Mutating a minibinder against a GreA/GreB domain protein

The surface this binder covers is largely helical, with some strand and loop, and mixes hydrophobic patches with charged side chains. It belongs to a transcription elongation factor GreA/GreB C-terminal domain-containing protein from a Syntrophomonadaceae bacterium.

Target sequence: MSKKVTLSKFVFDRLSKHMEDFTDVQNKLLNDNEIVPATERKTHQEIFMQYINHLERLLKEAQITDSEDKSLPCVTLGSVVELENLENKRINKILVTYPTACSLVDKKIKVSSTSYNSPVGKALFLKKPGDTVEVIAPGGKFKYRIKSVDLMIS

Starting binder, a helical minibinder of 92 residues: MTLEEFLELIVIKAGYRTLMFLSLMDFVIDEKDEEKREQLLNQIDEKAKESSKEQLEKMIKILEYFIKESDEEDAEKFKKILKIFKKHLKKN

Backbone model:
Amino acid sequence: MSKKVTLSKFVFDRLSKHMEDFTDVQNKLLNDNEIVPATERKTHQEIFMQYINHLERLLKEAQITDSEDKSLPCVTLGSVVELENLENKRINKILVTYPTACSLVDKKIKVSSTSYNSPVGKALFLKKPGDTVEVIAPGGKFKYRIKSVDLMIS
Amino acid sequence: MTLEEFLELIVIKAGYRTLMFLSLMDFVIDEKDEEKREQLLNQIDEKAKESSKEQLEKMIKILEYFIKESDEEDAEKFKKILKIFKKHLKKN
Repeated sequence: MSKKVTLSKFVFDRLSKHMEDFTDVQNKLLNDNEIVPATERKTHQEIFMQYINHLERLLKEAQITDSEDKSLPCVTLGSVVELENLENKRINKILVTYPTACSLVDKKIKVSSTSYNSPVGKALFLKKPGDTVEVIAPGGKFKYRIKSVDLMIS
Repeated sequence: MTLEEFLELIVIKAGYRTLMFLSLMDFVIDEKDEEKREQLLNQIDEKAKESSKEQLEKMIKILEYFIKESDEEDAEKFKKILKIFKKHLKKN
């Protein structure tokens, strides 16, 4: 928390707009059972609150540079995370997104993605480059290191 | 539109209405029963009727990208949805 965070102008502007939109829309998301099941509403609400608070801090404290760097200091919605599997050393990239976008993207666009509320997504969300995370899935326990985080922007 | 621009629209720049339409679109694509699929298309029609010009234009871009990237069967389903948005854009 004492370490200064550097963001490019492009990333800062895109995250600022994202936070404004997300703040305005989150109640609608929480009340749409087709997107957020009623049984999961409280969990999603806690995730959203932590996310908004984290983004507010990040944007308030960021030093802005005039670069084309898309790097992020933590995993956000719309980030592409480079993961190293610590058992086999394979490196893969995964997009973190909304559940609804994840479903269609996986099916039609062939981009590896996960939602913020999946086991992988929960483990990654708001984590930093260099962090090690553990994911429990039907195939077992998997350990990953986050190698890099970049915002997916044009 | 590039892949990055497309992903930006459906994640970073997505508002509630975009996410709601993506959910309905996903149901349309997965639904095997033609009558139930038509009911989903009617829901999209009702929601699109209430959408701003900007929202309609955004959905058209998103759908055109999905059509380009999909196999023939799914592309035909997305084209039906695209016609709905274009219909309402013309009325706005």

All structures and effects here come from a prediction model, and real binding may differ. Each trial makes one mutation in the current lead, initially the starting binder, and is compared with that lead.

Trial 1. Under F6→W, in the binder's first helix, predicted affinity drops sharply. F6 rests against target I109, whereas the tryptophan variant has no reliable docked structure. The larger ring may not fit there. F6 stays.

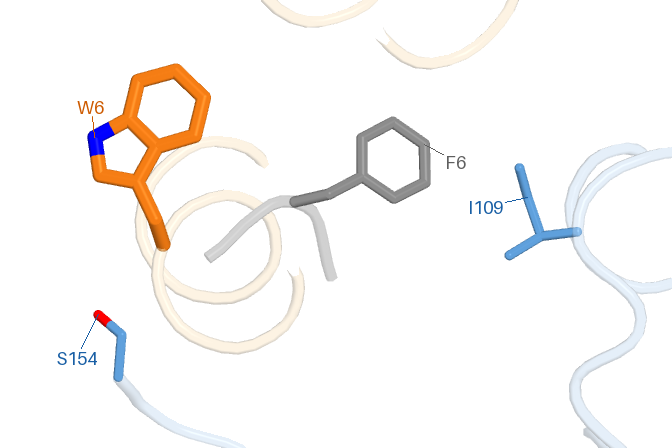
F6→W overlaid on the earlier design's pose near target I109 and S154, with the old side chain gray, the new one orange and target residues blue. These views use one predicted model apiece and draw its polar contacts as dashes; the text counts only contacts that most of the models share.

Trial 2. Predicted binding deteriorates after I12→Y, at the end of the first helix. I12 touches target H18, G78 and L151, and its backbone hydrogen-bonds to H18. Tyrosine keeps the packing and adds hydrogen bonds to target T76 and the L77 backbone, but loses the bond to H18. The new bonds apparently do not repay that loss, and I12 stays.

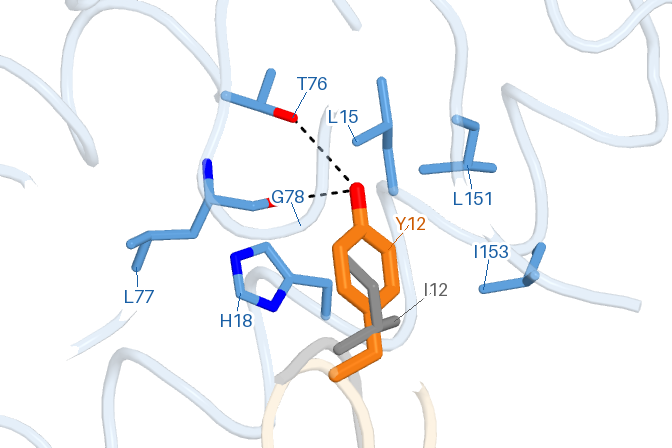
I12→Y with target H18, T76, L77, G78 and L151.

Trial 3. With A14→I, in the loop after the first helix, the modelled interaction is severely undermined. Alanine only grazes target Y98. Isoleucine packs against it, but binder E4, L22 and F27 lose contacts with target K70, A101 and E34. A branched side chain in this loop may unsettle the helices on either side. The mutation is dropped.

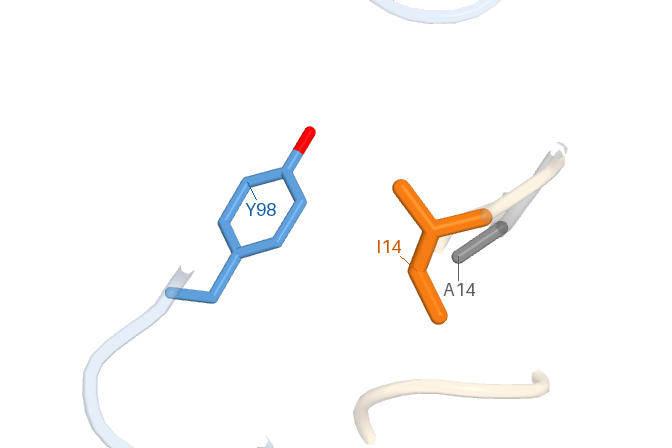
A14→I beside target Y98.

Trial 4. Here E4→R, in the first helix, lowers predicted binding. Glutamate forms a salt bridge with target K70, while arginine lies against target M152 instead. Reversing the charge near a lysine is the likely cost, so E4 stays.

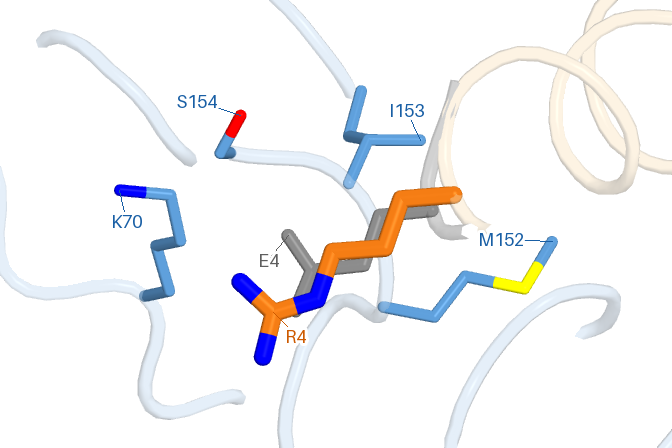
E4→R with target K70, M152, I153 and S154.

Trial 5. What Y16→A produces, in the second helix, is much weaker predicted binding. Tyrosine lies across target V25, K28, L29 and D32 and hydrogen-bonds to D32. Alanine reaches only K28, and binder L3, L7 and L22 also lose contacts. This suggests that Y16 anchors the wider interface, and it is retained.

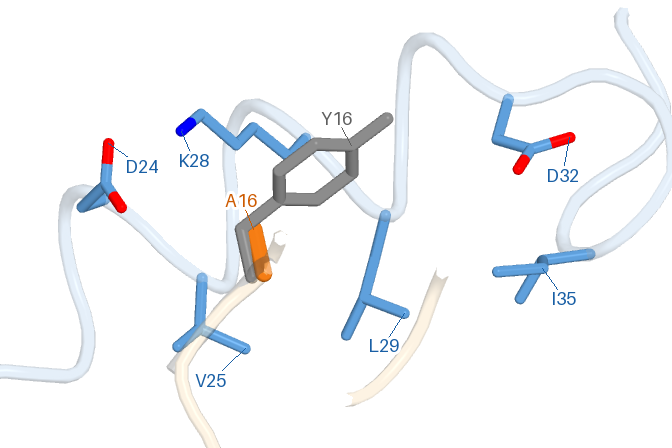
Y16→A with target V25, K28, L29 and D32.

Trial 6. A14→P is predicted to make the binder bind better. Where alanine brushes target Y98, proline packs against both Y98 and D21. Binder K13 and the G15 backbone also engage D21, although L7 and I12 give up some packing. Isoleucine reached Y98 too, so the gain probably owes more to proline restraining the loop than to added bulk. This variant becomes the current lead.

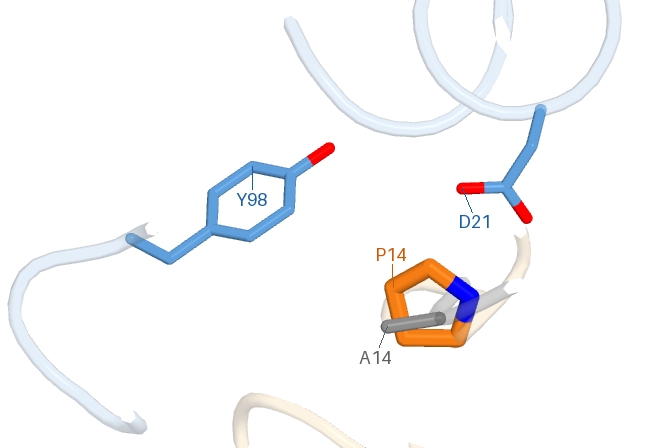
A14→P with target D21 and Y98.

Trial 7. Under F78→Y, in the fifth helix, predicted affinity goes down. In the current lead, F78 makes only glancing contact with target L104. Tyrosine leans on target K108, while binder L22 loses target A101. The added hydroxyl may disturb local packing, though the contacts do not settle this. F78 stays.

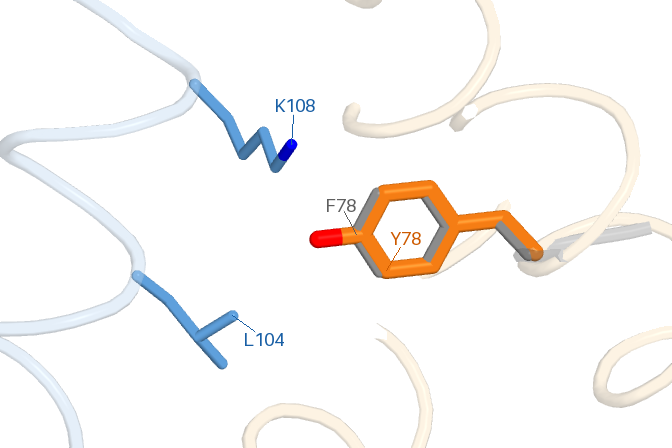
F78→Y with target L104 and K108.

Trial 8. Predicted binding deteriorates greatly after V11→Q, in the first helix. Valine sits against target L77 and T97; with glutamine, no dependable binding arrangement emerges. A longer, polar side chain probably suits this largely nonpolar spot poorly. V11 stays.

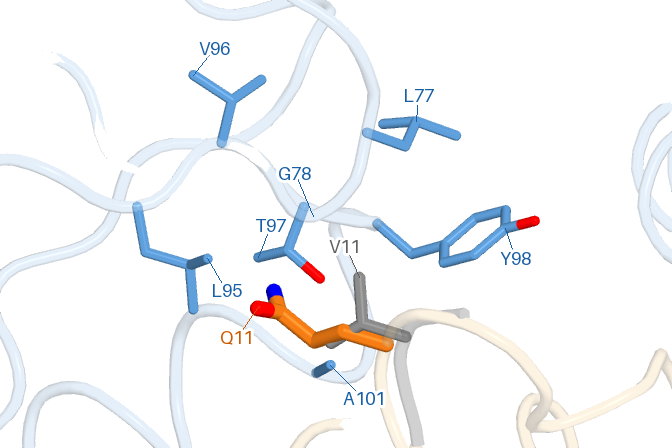
V11→Q overlaid on the earlier design's pose, with target L77, G78, L95 and T97.

Trial 9. With E69→P, in the fourth helix, the modelled interaction is about as strong as before. Glutamate touches target I109, and proline has no lasting target contact. Binder Y65 gains packing and a backbone hydrogen bond with target K108, while F6, M25 and D26 lose packing. These shifts may cancel, and the current lead stands.

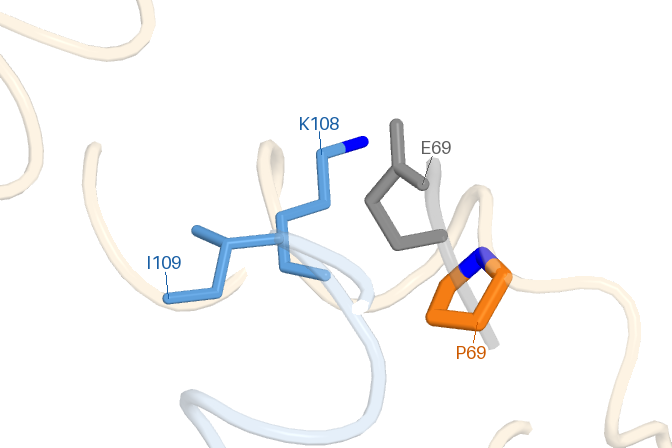
E69→P with target K108 and I109.

Trial 10. Here L3→F, near the start of the first helix, keeps predicted binding roughly steady. Leucine contacts target V111 and I153, while phenylalanine contacts I109, V111 and M152. This patch seems to accept either hydrophobic shape, and L3 is kept.

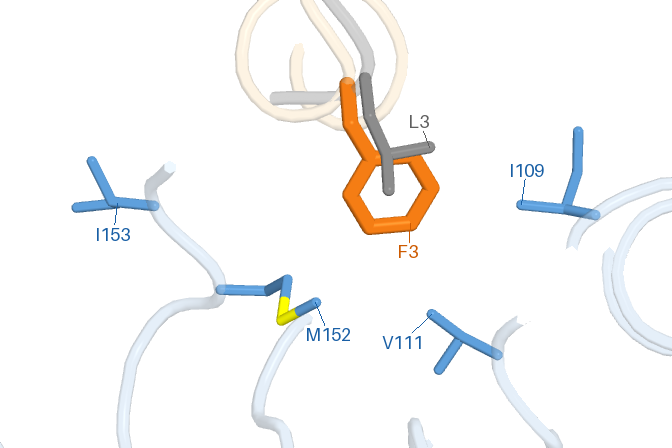
L3→F with target I109, V111, M152 and I153.

Trial 11. What K13→I produces, in the loop before P14, is tighter predicted binding. Lysine packs against target D21 without a salt bridge. Isoleucine keeps that contact and adds target K17. It plausibly covers the nonpolar stem of K17 while removing a positive charge from a basic neighborhood. The current lead now carries K13→I/A14→P.

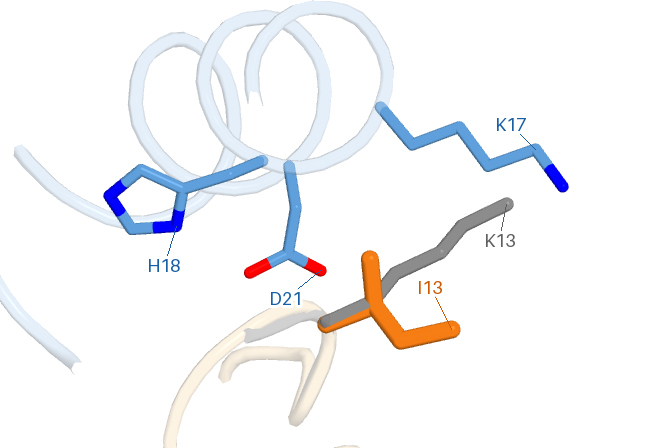
K13→I with target K17, H18 and D21.

Trial 12. S23→H, in the second helix, makes the binder a better partner in the model. Serine touches only target T100. Histidine keeps T100, reaches target I35 and hydrogen-bonds to the backbone of target E34. Its polar ring appears well suited to bridging over to this target loop, and it joins the current lead.

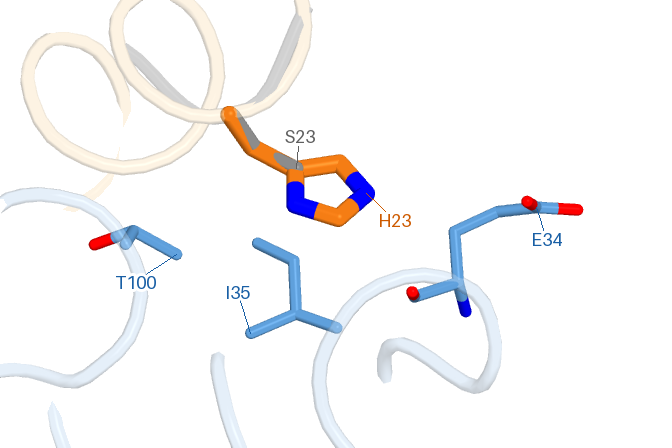
S23→H with target E34, I35 and T100.

Trial 13. Under F66→Q, in the fourth helix, predicted affinity falls steeply. Phenylalanine packs against target L104, K108 and I109, whereas glutamine just skims the first two. The binder shifts on the target, and its L3, F6 and L7 lose contacts. The ring evidently helps seat the first helix as well as its own, so F66 stays.

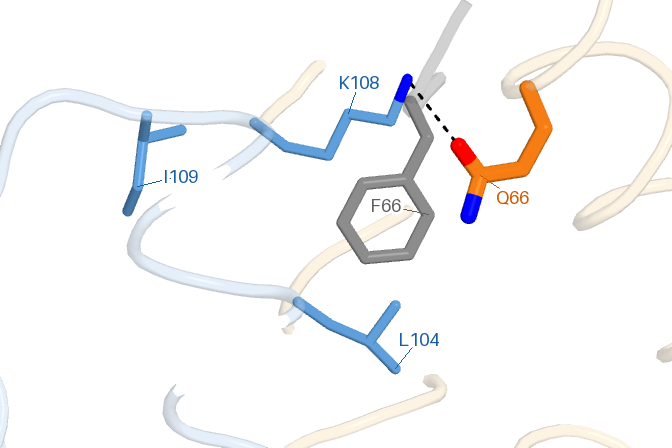
F66→Q with target L104, K108 and I109.

Trial 14. Predicted binding deteriorates after F78→H. Phenylalanine now lightly touches target L104 and K108, and histidine grazes only K108. Binder D30 gains a salt bridge to target K107, but L3, L22 and M25 lose packing. Both tyrosine and histidine add polarity and cost the L22 contact with target A101, suggesting that the nonpolar ring supports neighboring residues. F78 is retained.

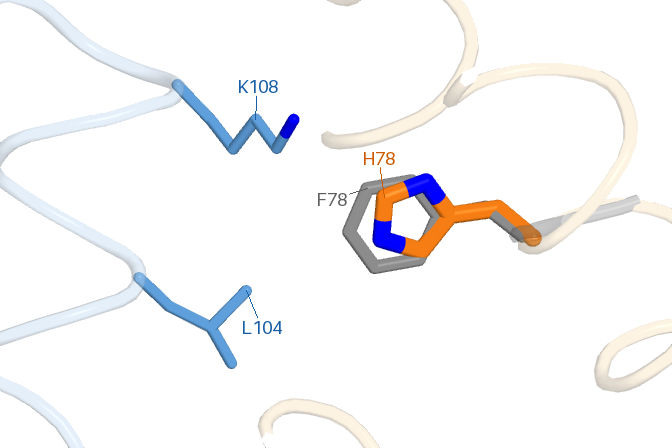
F78→H with target L104 and K108.

Trial 15. With Y16→W, the modelled interaction is undermined. Tryptophan keeps tyrosine's packing on target K28, L29 and D32 and adds I35, but loses the hydrogen bond to D32. Binder L19 also loses target L29, and H23 loses its bond to the target E34 backbone. Taken with the alanine result, this suggests that both tyrosine's size and its hydroxyl matter. Y16 stays.

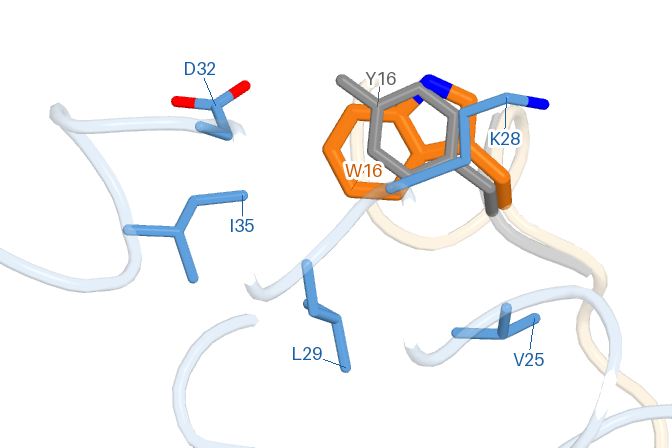
Y16→W with target K28, L29, D32 and I35.

The best design carries K13→I/A14→P/S23→H. It is predicted to bind far better than the starting binder, with a confidently modelled interface.

Final sequence: MTLEEFLELIVIIPGYRTLMFLHLMDFVIDEKDEEKREQLLNQIDEKAKESSKEQLEKMIKILEYFIKESDEEDAEKFKKILKIFKKHLKKN

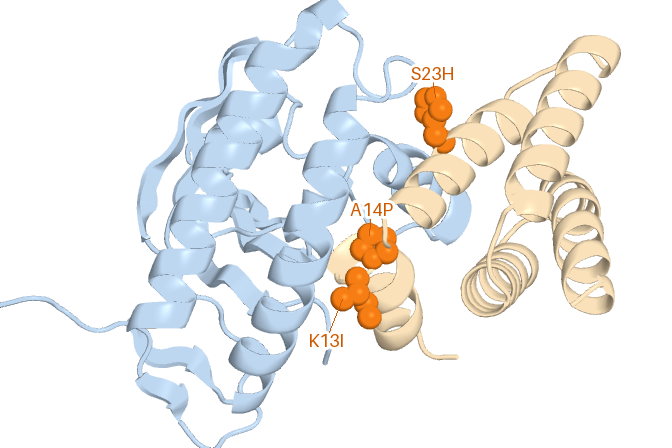
The final complex, with the target pale blue, the binder pale orange and side chains that differ from the start shown as orange spheres.

The predictions favor a binder that holds this target through well-fitted hydrophobic side chains. Binder F6 covers target I109, F66 covers target L104, K108 and I109, and the small V11 fits against target L77 and T97. Binder Y16 lies along the target helix at K28 and L29 and hydrogen-bonds to D32. Behind these, a nonpolar F78 is preferred despite its slight direct contact.

In the binder's loop, the predictions favor isoleucine at 13 against target K17 and D21, and proline at 14 against target Y98. Histidine at binder position 23 extends the interface to target E34 and I35. Positions 3 and 69 each tolerate the one replacement tried.

The changes to avoid, by these predictions, are glutamine at binder positions 11 or 66, more polar rings at 78, arginine at 4, isoleucine at 14, larger aromatics at 6, 12 or 16, and alanine at 16. Extra local packing tends to help only when the rest of the interface stays largely in place.